Interviewer: A tryptophan sits among alanines and lysines on a helix of our target, an ArsC family reductase from Burkholderiales.

The target sequence is: MLTLHGIPNCDTVKKARAWLAAQAPAAGVDVLFHDFRKQGVPPELLAQAGEALGWERLINRSGTTWRRLDEAERAAVTDAASATALMQAQPSVIRRPLVRWPDGRFSVGFDAADFAARLAR

The starting nanobody is: EVQLVESGGGLVQPGGSLTLSCAASGFTFDDNLMAWYRQAPGKKRELVAGVYFGDDAFYMDSVKGRFTISRDNAKNSVYLQMNSLRAEDTAVYYCAAVLYRRDGPAYWGQGTLVTVSS

Computed backbone of the complex, before any changes:
Amino acid sequence: MLTLHGIPNCDTVKKARAWLAAQAPAAGVDVLFHDFRKQGVPPELLAQAGEALGWERLINRSGTTWRRLDEAERAAVTDAASATALMQAQPSVIRRPLVRWPDGRFSVGFDAADFAARLAR
Amino acid sequence: EVQLVESGGGLVQPGGSLTLSCAASGFTFDDNLMAWYRQAPGKKRELVAGVYFGDDAFYMDSVKGRFTISRDNAKNSVYLQMNSLRAEDTAVYYCAAVLYRRDGPAYWGQGTLVTVSS
């Protein structure tokens, strides 16, 4: 089971989902989508992904949501707990897609070559 | 009713070129991926190339640099330009529509045969 987390009308999420729809069946991998807007941001997901990747990699500092925070709000994000609070309050700050692979490893973002290597494992 | 109709297959010499076309009807080109697959004799059907609505494309390594996929959203058509053809490119080529909310391609064409032979 591969779980892809994100926001469904995000362009990168759509591309990743379509790529997986084309490639995952041949690898025998089922794909489940988790919609952060409709289903929320589970704290256990963020804890597991943060332990695997580092909480800093989960936040999209290049995106509009991060840039619209004031300086005090950005400065408050200093550890896993404060990062989790931000990501639950504003899910669009989370790097997307956030993927839990069948082997339990995590990735953020979409890169077709990286995804192909991970499906091959 | 969704229909995908391929054309442009045929016999060509090694090093030659062909352009495959796929005319789609019965659905709207939007957030889907359009793809070409091929099936050589005795082999499983494999992905060749895909193109997103916004014209971003990707290719399998075996065809990268030789094949170009494109789409014309106004005509609901998808094309595969195949250059520098090799004997191993011999296959039935299928157009497919891949909907991101589904497991695998949602719709398939009937296929068009490409034979690369001296």

How do they meet?

Designer: All the structures here are computer models, and the effects on binding are predicted from them, not measured. Numbering runs sequentially along each chain, without an antibody scheme.

That tryptophan, target Trp19, lies against the nanobody's Phe58 in CDR2. From the same loop, Tyr52 and Asp56 engage target Lys15. In CDR1, Asp31 pairs with target Lys14, and Leu33 covers target Ala18. CDR3 lies along target Arg17, Ala18, Ala21 and Ala22. From the framework, Tyr37 hydrogen-bonds to the backbone of target Ala22, and Leu47 meets target Gln23. Each mutant is compared with the reference, the best design so far.

Interviewer: What does histidine in place of the nanobody's Tyr52 do?

Designer: Predicted affinity falls. The tyrosine rests against target Lys15 and hydrogen-bonds to its backbone, while the mutant has no reliable pose. Histidine's smaller, more polar ring may cover this spot less well.

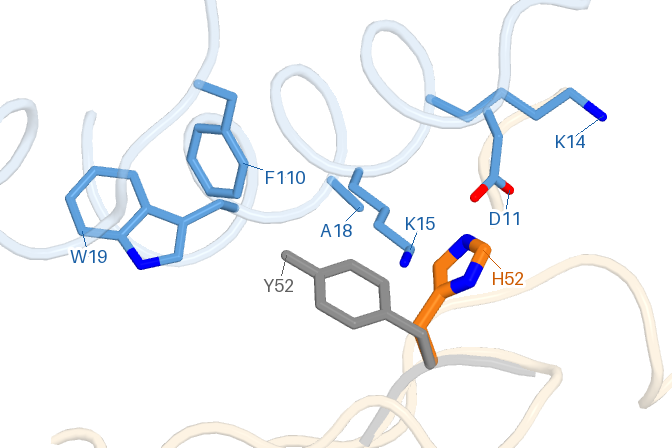
Histidine (orange) in place of Tyr52 (gray), overlaid on the reference pose, with target residues including Lys15 and Trp19 in blue. Only one of the repeated predictions is pictured each time, with dashes for its possible hydrogen bonds; some don't hold up in repeat predictions, and the text doesn't count them.

Interviewer: And in CDR3, tyrosine in place of Val98, valine in place of Asp103 and phenylalanine in place of Pro105?

Designer: That mutant is predicted to bind more weakly. Val98 sits against target Ala21 and Ala22, whereas Asp103 and Pro105 only graze the target. The new contacts are uncertain. Tyrosine may crowd the alanines, but no single substitution can be blamed.

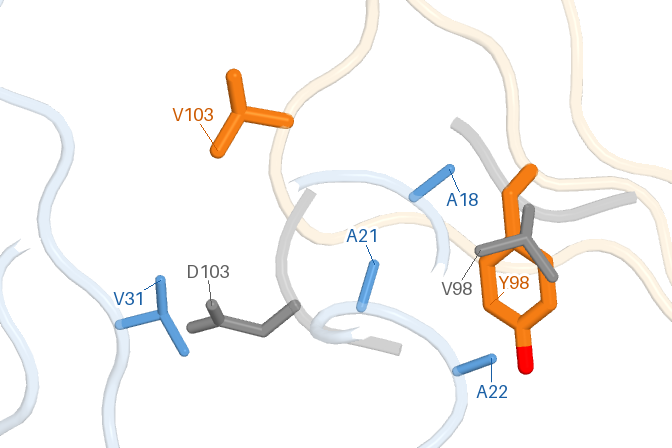
Tyrosine in place of Val98 and valine in place of Asp103, overlaid on the reference pose near target Ala21, Ala22 and Val31.

Interviewer: Suppose tyrosine in place of Val98 comes with tyrosine in place of Leu33 and methionine in place of Asp103?

Designer: The calculation disfavors it. Leu33 and Val98 both meet target alanines, whose small side chains let the helix come close. Bulky rings might hold it away, though without a dependable pose that is only an inference.

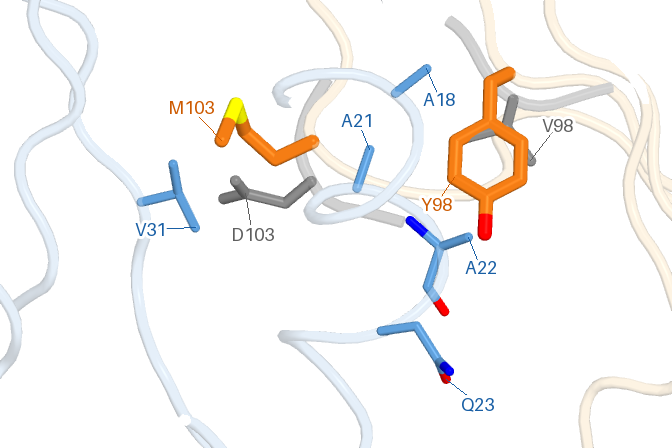
Methionine in place of Asp103 and tyrosine in place of Val98, overlaid on the reference pose near target Ala18, Ala21 and Ala22.

Interviewer: What about tryptophan in place of Phe53, in CDR2?

Designer: Predicted affinity rises sharply, and this becomes the reference. The phenylalanine has no consistent partner, but tryptophan lies against target Lys14 and Lys15 and hydrogen-bonds to target Asp11. An indole seems well suited here: its broad face can cover the lysines' hydrocarbon stems, and its NH offers a donor that phenylalanine lacks.

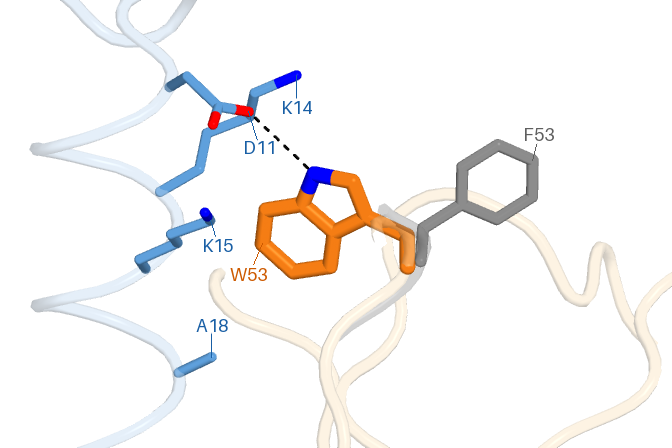
Tryptophan in place of Phe53, with target Asp11, Lys14, Lys15 and Ala18.

Interviewer: How does tyrosine in place of Gly104, in CDR3, fare?

Designer: Predicted binding is much weaker. The glycine's backbone hydrogen-bonds to that of target Ala21, and the mutant cannot be placed with confidence. Such a close approach may depend on glycine's small size or flexibility.

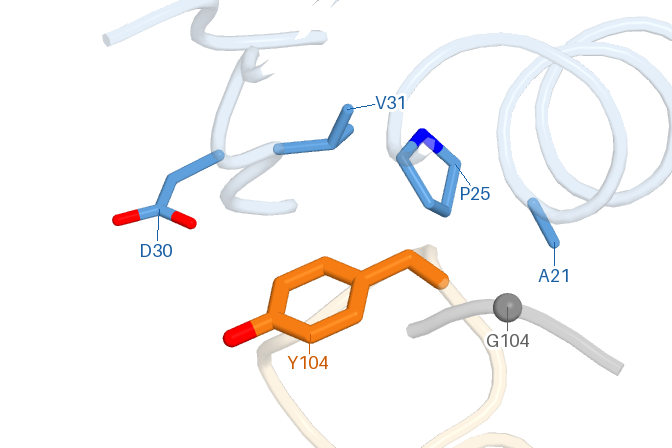
Tyrosine in place of Gly104, with target Ala21, Pro25, Asp30 and Val31.

Interviewer: And aspartate in place of the new Trp53?

Designer: It is strongly disfavored, and no clear pose emerges. An acid might look attractive beside target Lys14 and Lys15, but it gives up the ring that covers them and the donor for target Asp11, which may also repel it.

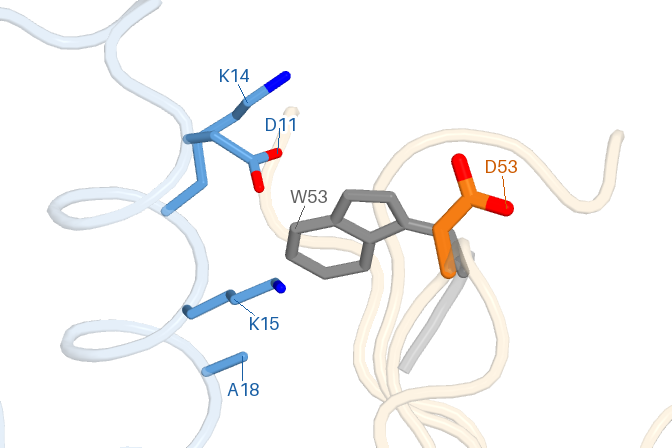
Aspartate in place of Trp53, overlaid on the reference pose beside target Asp11, Lys14 and Lys15.

Interviewer: What happens with glutamate in place of Phe58?

Designer: Predicted affinity falls steeply. Phe58 gives target Trp19 a nonpolar, aromatic partner. The mutant's contacts are unresolved, but a carboxylate would probably pay to shed water there and get little back.

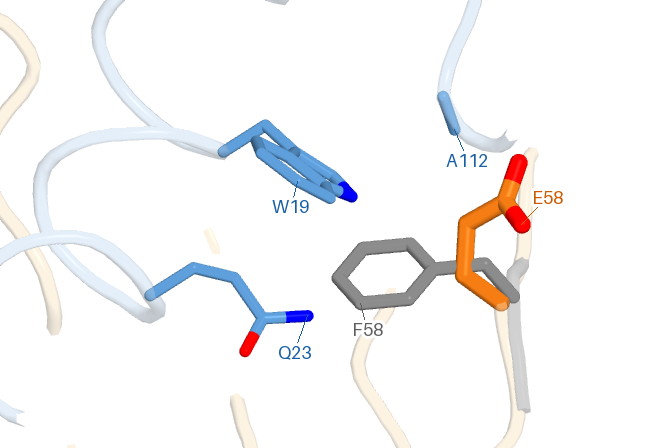
Glutamate in place of Phe58, overlaid on the reference pose near target Trp19, Gln23 and Ala112.

Interviewer: How about phenylalanine in place of Tyr52, arginine in place of Asp56 and lysine in place of Gly104?

Designer: This mutant is predicted to bind far more weakly. In the reference, Tyr52 hydrogen-bonds to target Lys15, Asp56 forms a salt bridge with it, and Gly104 bonds to target Ala21. Arginine could repel that lysine, and losing glycine could disturb CDR3. With no trustworthy pose and three changes together, their shares are unknown.

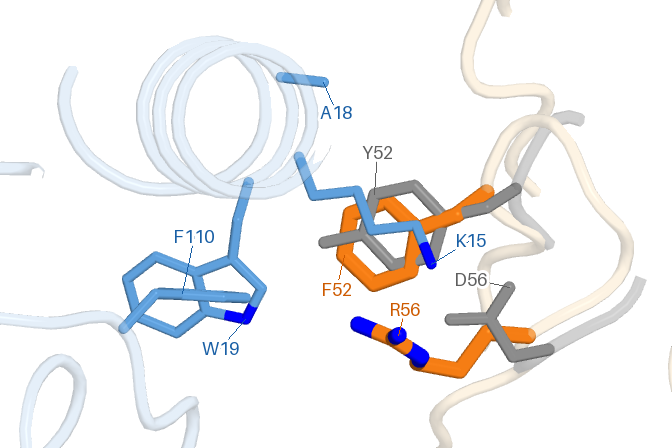
Phenylalanine in place of Tyr52 and arginine in place of Asp56, overlaid on the reference pose near target Lys15, Trp19 and Phe110.

Interviewer: And arginine in place of Val98?

Designer: The calculation disfavors it heavily. Valine now nestles among target Ala18, Ala21 and Ala22, while the mutant finds no convincing placement. Those methyl groups probably offer a long, charged side chain neither room nor a partner.

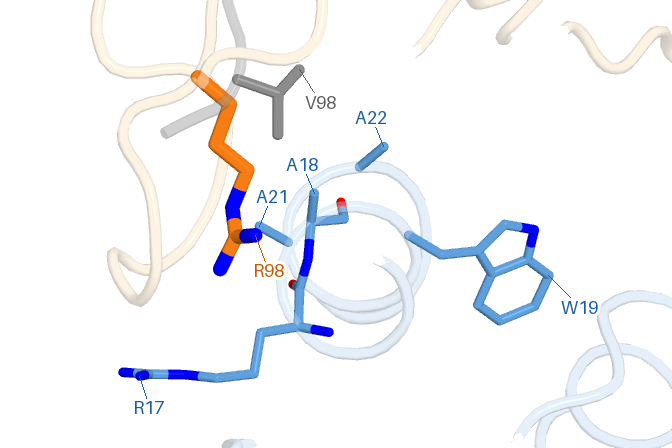
Arginine in place of Val98, overlaid on the reference pose near target Ala18, Ala21 and Ala22.

Interviewer: What of glutamate in place of Asp31, phenylalanine in place of Leu33 and leucine in place of Tyr100?

Designer: Predicted binding is far weaker. The original residues supply a salt bridge to target Lys14, a contact with target Ala18 and, from CDR3, a ring across target Lys14, Arg17 and Ala18. The mutant's arrangement is uncertain, so the contacts don't reveal which change matters.

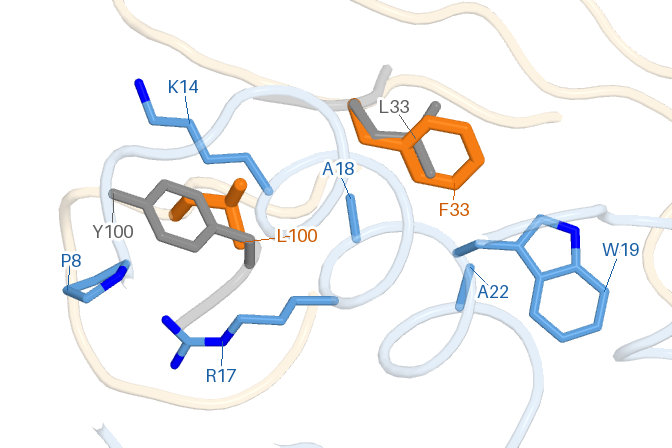
Leucine in place of Tyr100 and phenylalanine in place of Leu33, with target Lys14, Arg17 and Ala18.

Interviewer: And leucine in place of Phe58, isoleucine in place of Val98 and phenylalanine in place of Tyr100?

Designer: Predicted affinity falls a long way. The reference residues line the target helix from Lys14 to Ala22, with Phe58 on its Trp19, and the mutant has no settled pose. Each substitution is conservative, which suggests that shape matters as well as hydrophobicity, though none is isolated.

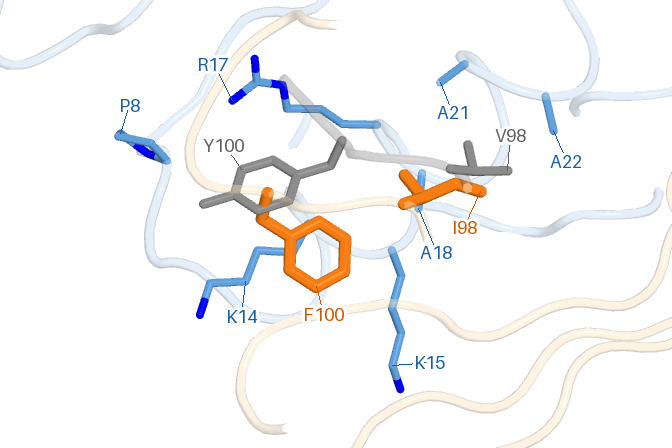
Phenylalanine in place of Tyr100 and isoleucine in place of Val98, with target Lys14, Arg17, Ala18 and Ala22.

Interviewer: What does phenylalanine in place of Tyr52 do alone?

Designer: It is predicted to bind more tightly, and joins Trp53 in the reference. The hydrogen bond to target Lys15 goes, but the ring stays against that residue and also meets target Trp19 and Phe110. Shedding the hydroxyl apparently lets it settle into this aromatic patch. The earlier triple mutant containing it therefore probably suffers from its other substitutions.

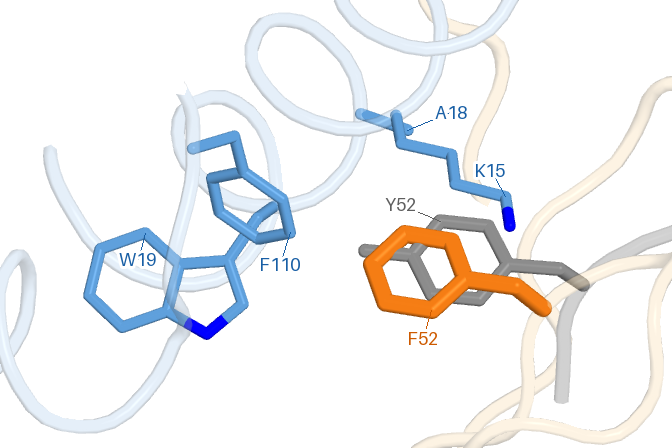
Phenylalanine in place of Tyr52, with target Lys15, Ala18, Trp19 and Phe110.

Interviewer: And glycine in place of Asp31, in CDR1?

Designer: Predicted binding is about the same, so the reference keeps aspartate. The salt bridge to target Lys14 disappears, and glycine makes no lasting contact. That bridge seems to add little, as is common when water competes for the charges.

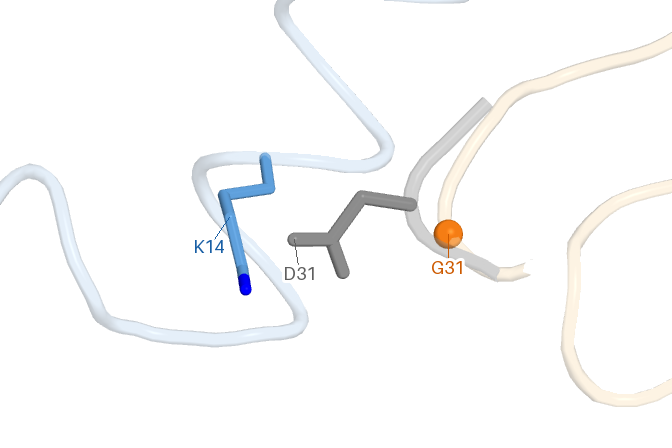
Glycine in place of Asp31, with target Lys14.

Interviewer: How does tyrosine in place of Gly104 fare in this reference?

Designer: Predicted affinity again falls sharply. The backbone bond to target Ala21 is lost, and tyrosine finds no stable partner. Elsewhere, Val98 gains contact with target Ala18 while Tyr100 loses target Arg17, suggesting that CDR3 shifts.

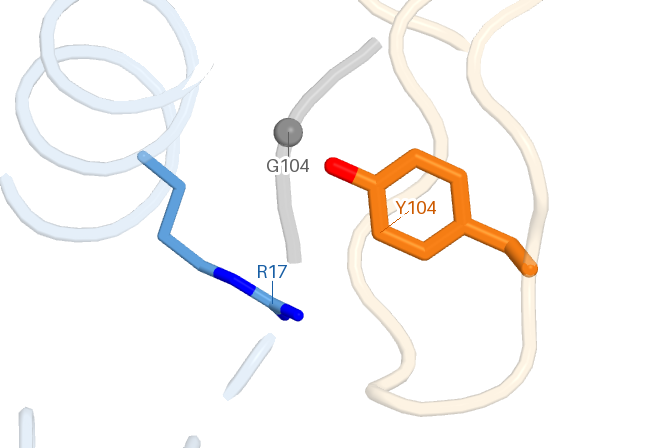
Tyrosine in place of Gly104, with the reference binder overlaid on the mutant's pose and target Arg17 drawn.

Interviewer: What about glycine in place of Asp55, isoleucine in place of Leu99 and isoleucine in place of Tyr100?

Designer: Predicted binding is stronger, and all three carry forward. Position 55 in CDR2 has no regular contact before or after, and position 99 in CDR3 still just brushes target Ala21. Ile100 keeps tyrosine's contacts with target Arg17 and Ala18 but loses target Lys14. These contacts don't explain the gain, so the credit stays with the group.

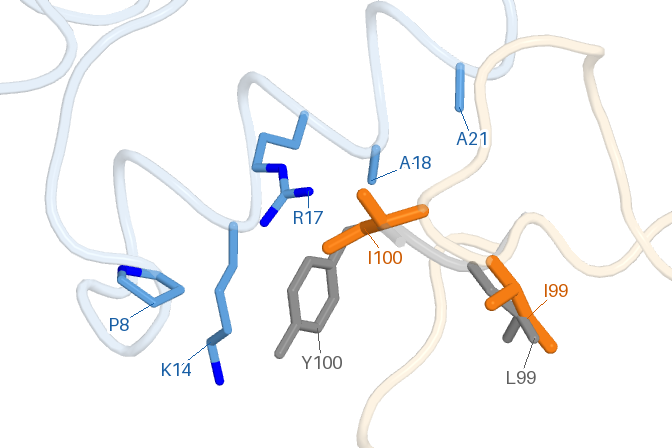
Isoleucines in place of Tyr100 and Leu99, with target Lys14, Arg17, Ala18 and Ala21.

Interviewer: And methionine in place of Phe52?

Designer: That is strongly disfavored by the calculation. Methionine touches the same target residues, Lys15, Trp19 and Phe110, but Asp56 loses its salt bridge to target Lys15, while Phe58 gains contact with target Gln23. A flexible chain may support this arrangement less well than a rigid ring.

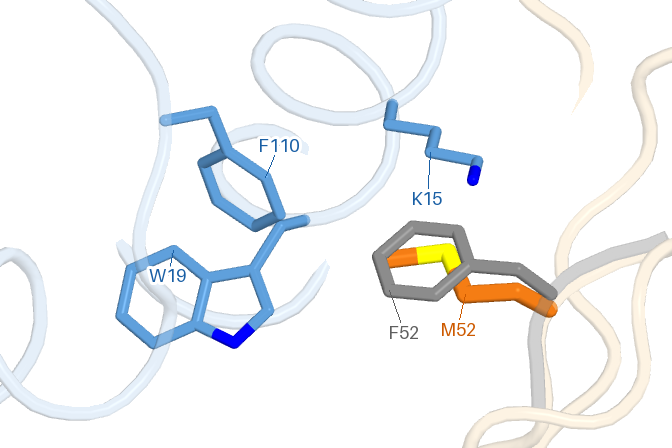
Methionine in place of Phe52, with target Lys15, Trp19 and Phe110.

Interviewer: Which design comes out best overall?

Designer: The one with phenylalanine in place of Tyr52, tryptophan in place of Phe53, glycine in place of Asp55, and isoleucines in place of Leu99 and Tyr100. Its interface is modelled with confidence, and its predicted binding is far stronger than the starting nanobody's.

Its sequence is: EVQLVESGGGLVQPGGSLTLSCAASGFTFDDNLMAWYRQAPGKKRELVAGVFWGGDAFYMDSVKGRFTISRDNAKNSVYLQMNSLRAEDTAVYYCAAVIIRRDGPAYWGQGTLVTVSS

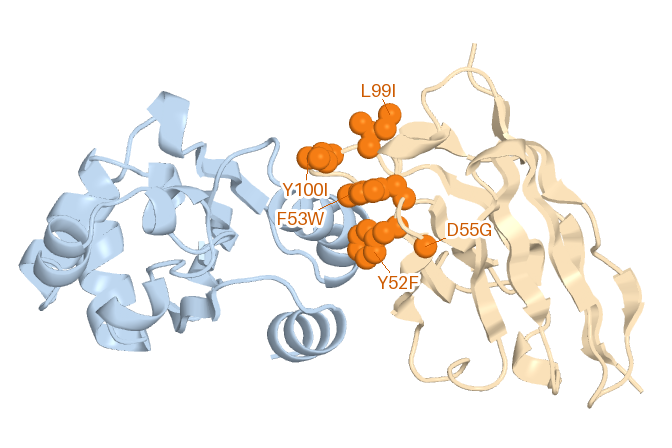
The whole final complex, with the target pale blue, the nanobody pale orange and side chains that differ from the start as orange spheres.

Interviewer: So what does this target want from a binder?

Designer: The predictions favor an aromatic CDR2: tryptophan at 53 to cover the target's lysines and bond to its Asp11, phenylalanine at 52 against target Trp19 and Phe110, and phenylalanine at 58 beside that same tryptophan. Aspartate at 56 complements target Lys15. The favored design lays aliphatic side chains at 33, 98 and 100 along the alanine-rich helix, keeps glycine at 104 for the backbone bond, and retains framework Tyr37 and Leu47. The salt bridge from position 31 looks dispensable.

They disfavor histidine or methionine at 52, acids at 53 or 58, arginine and possibly other bulky residues at 98, and a large side chain at 104.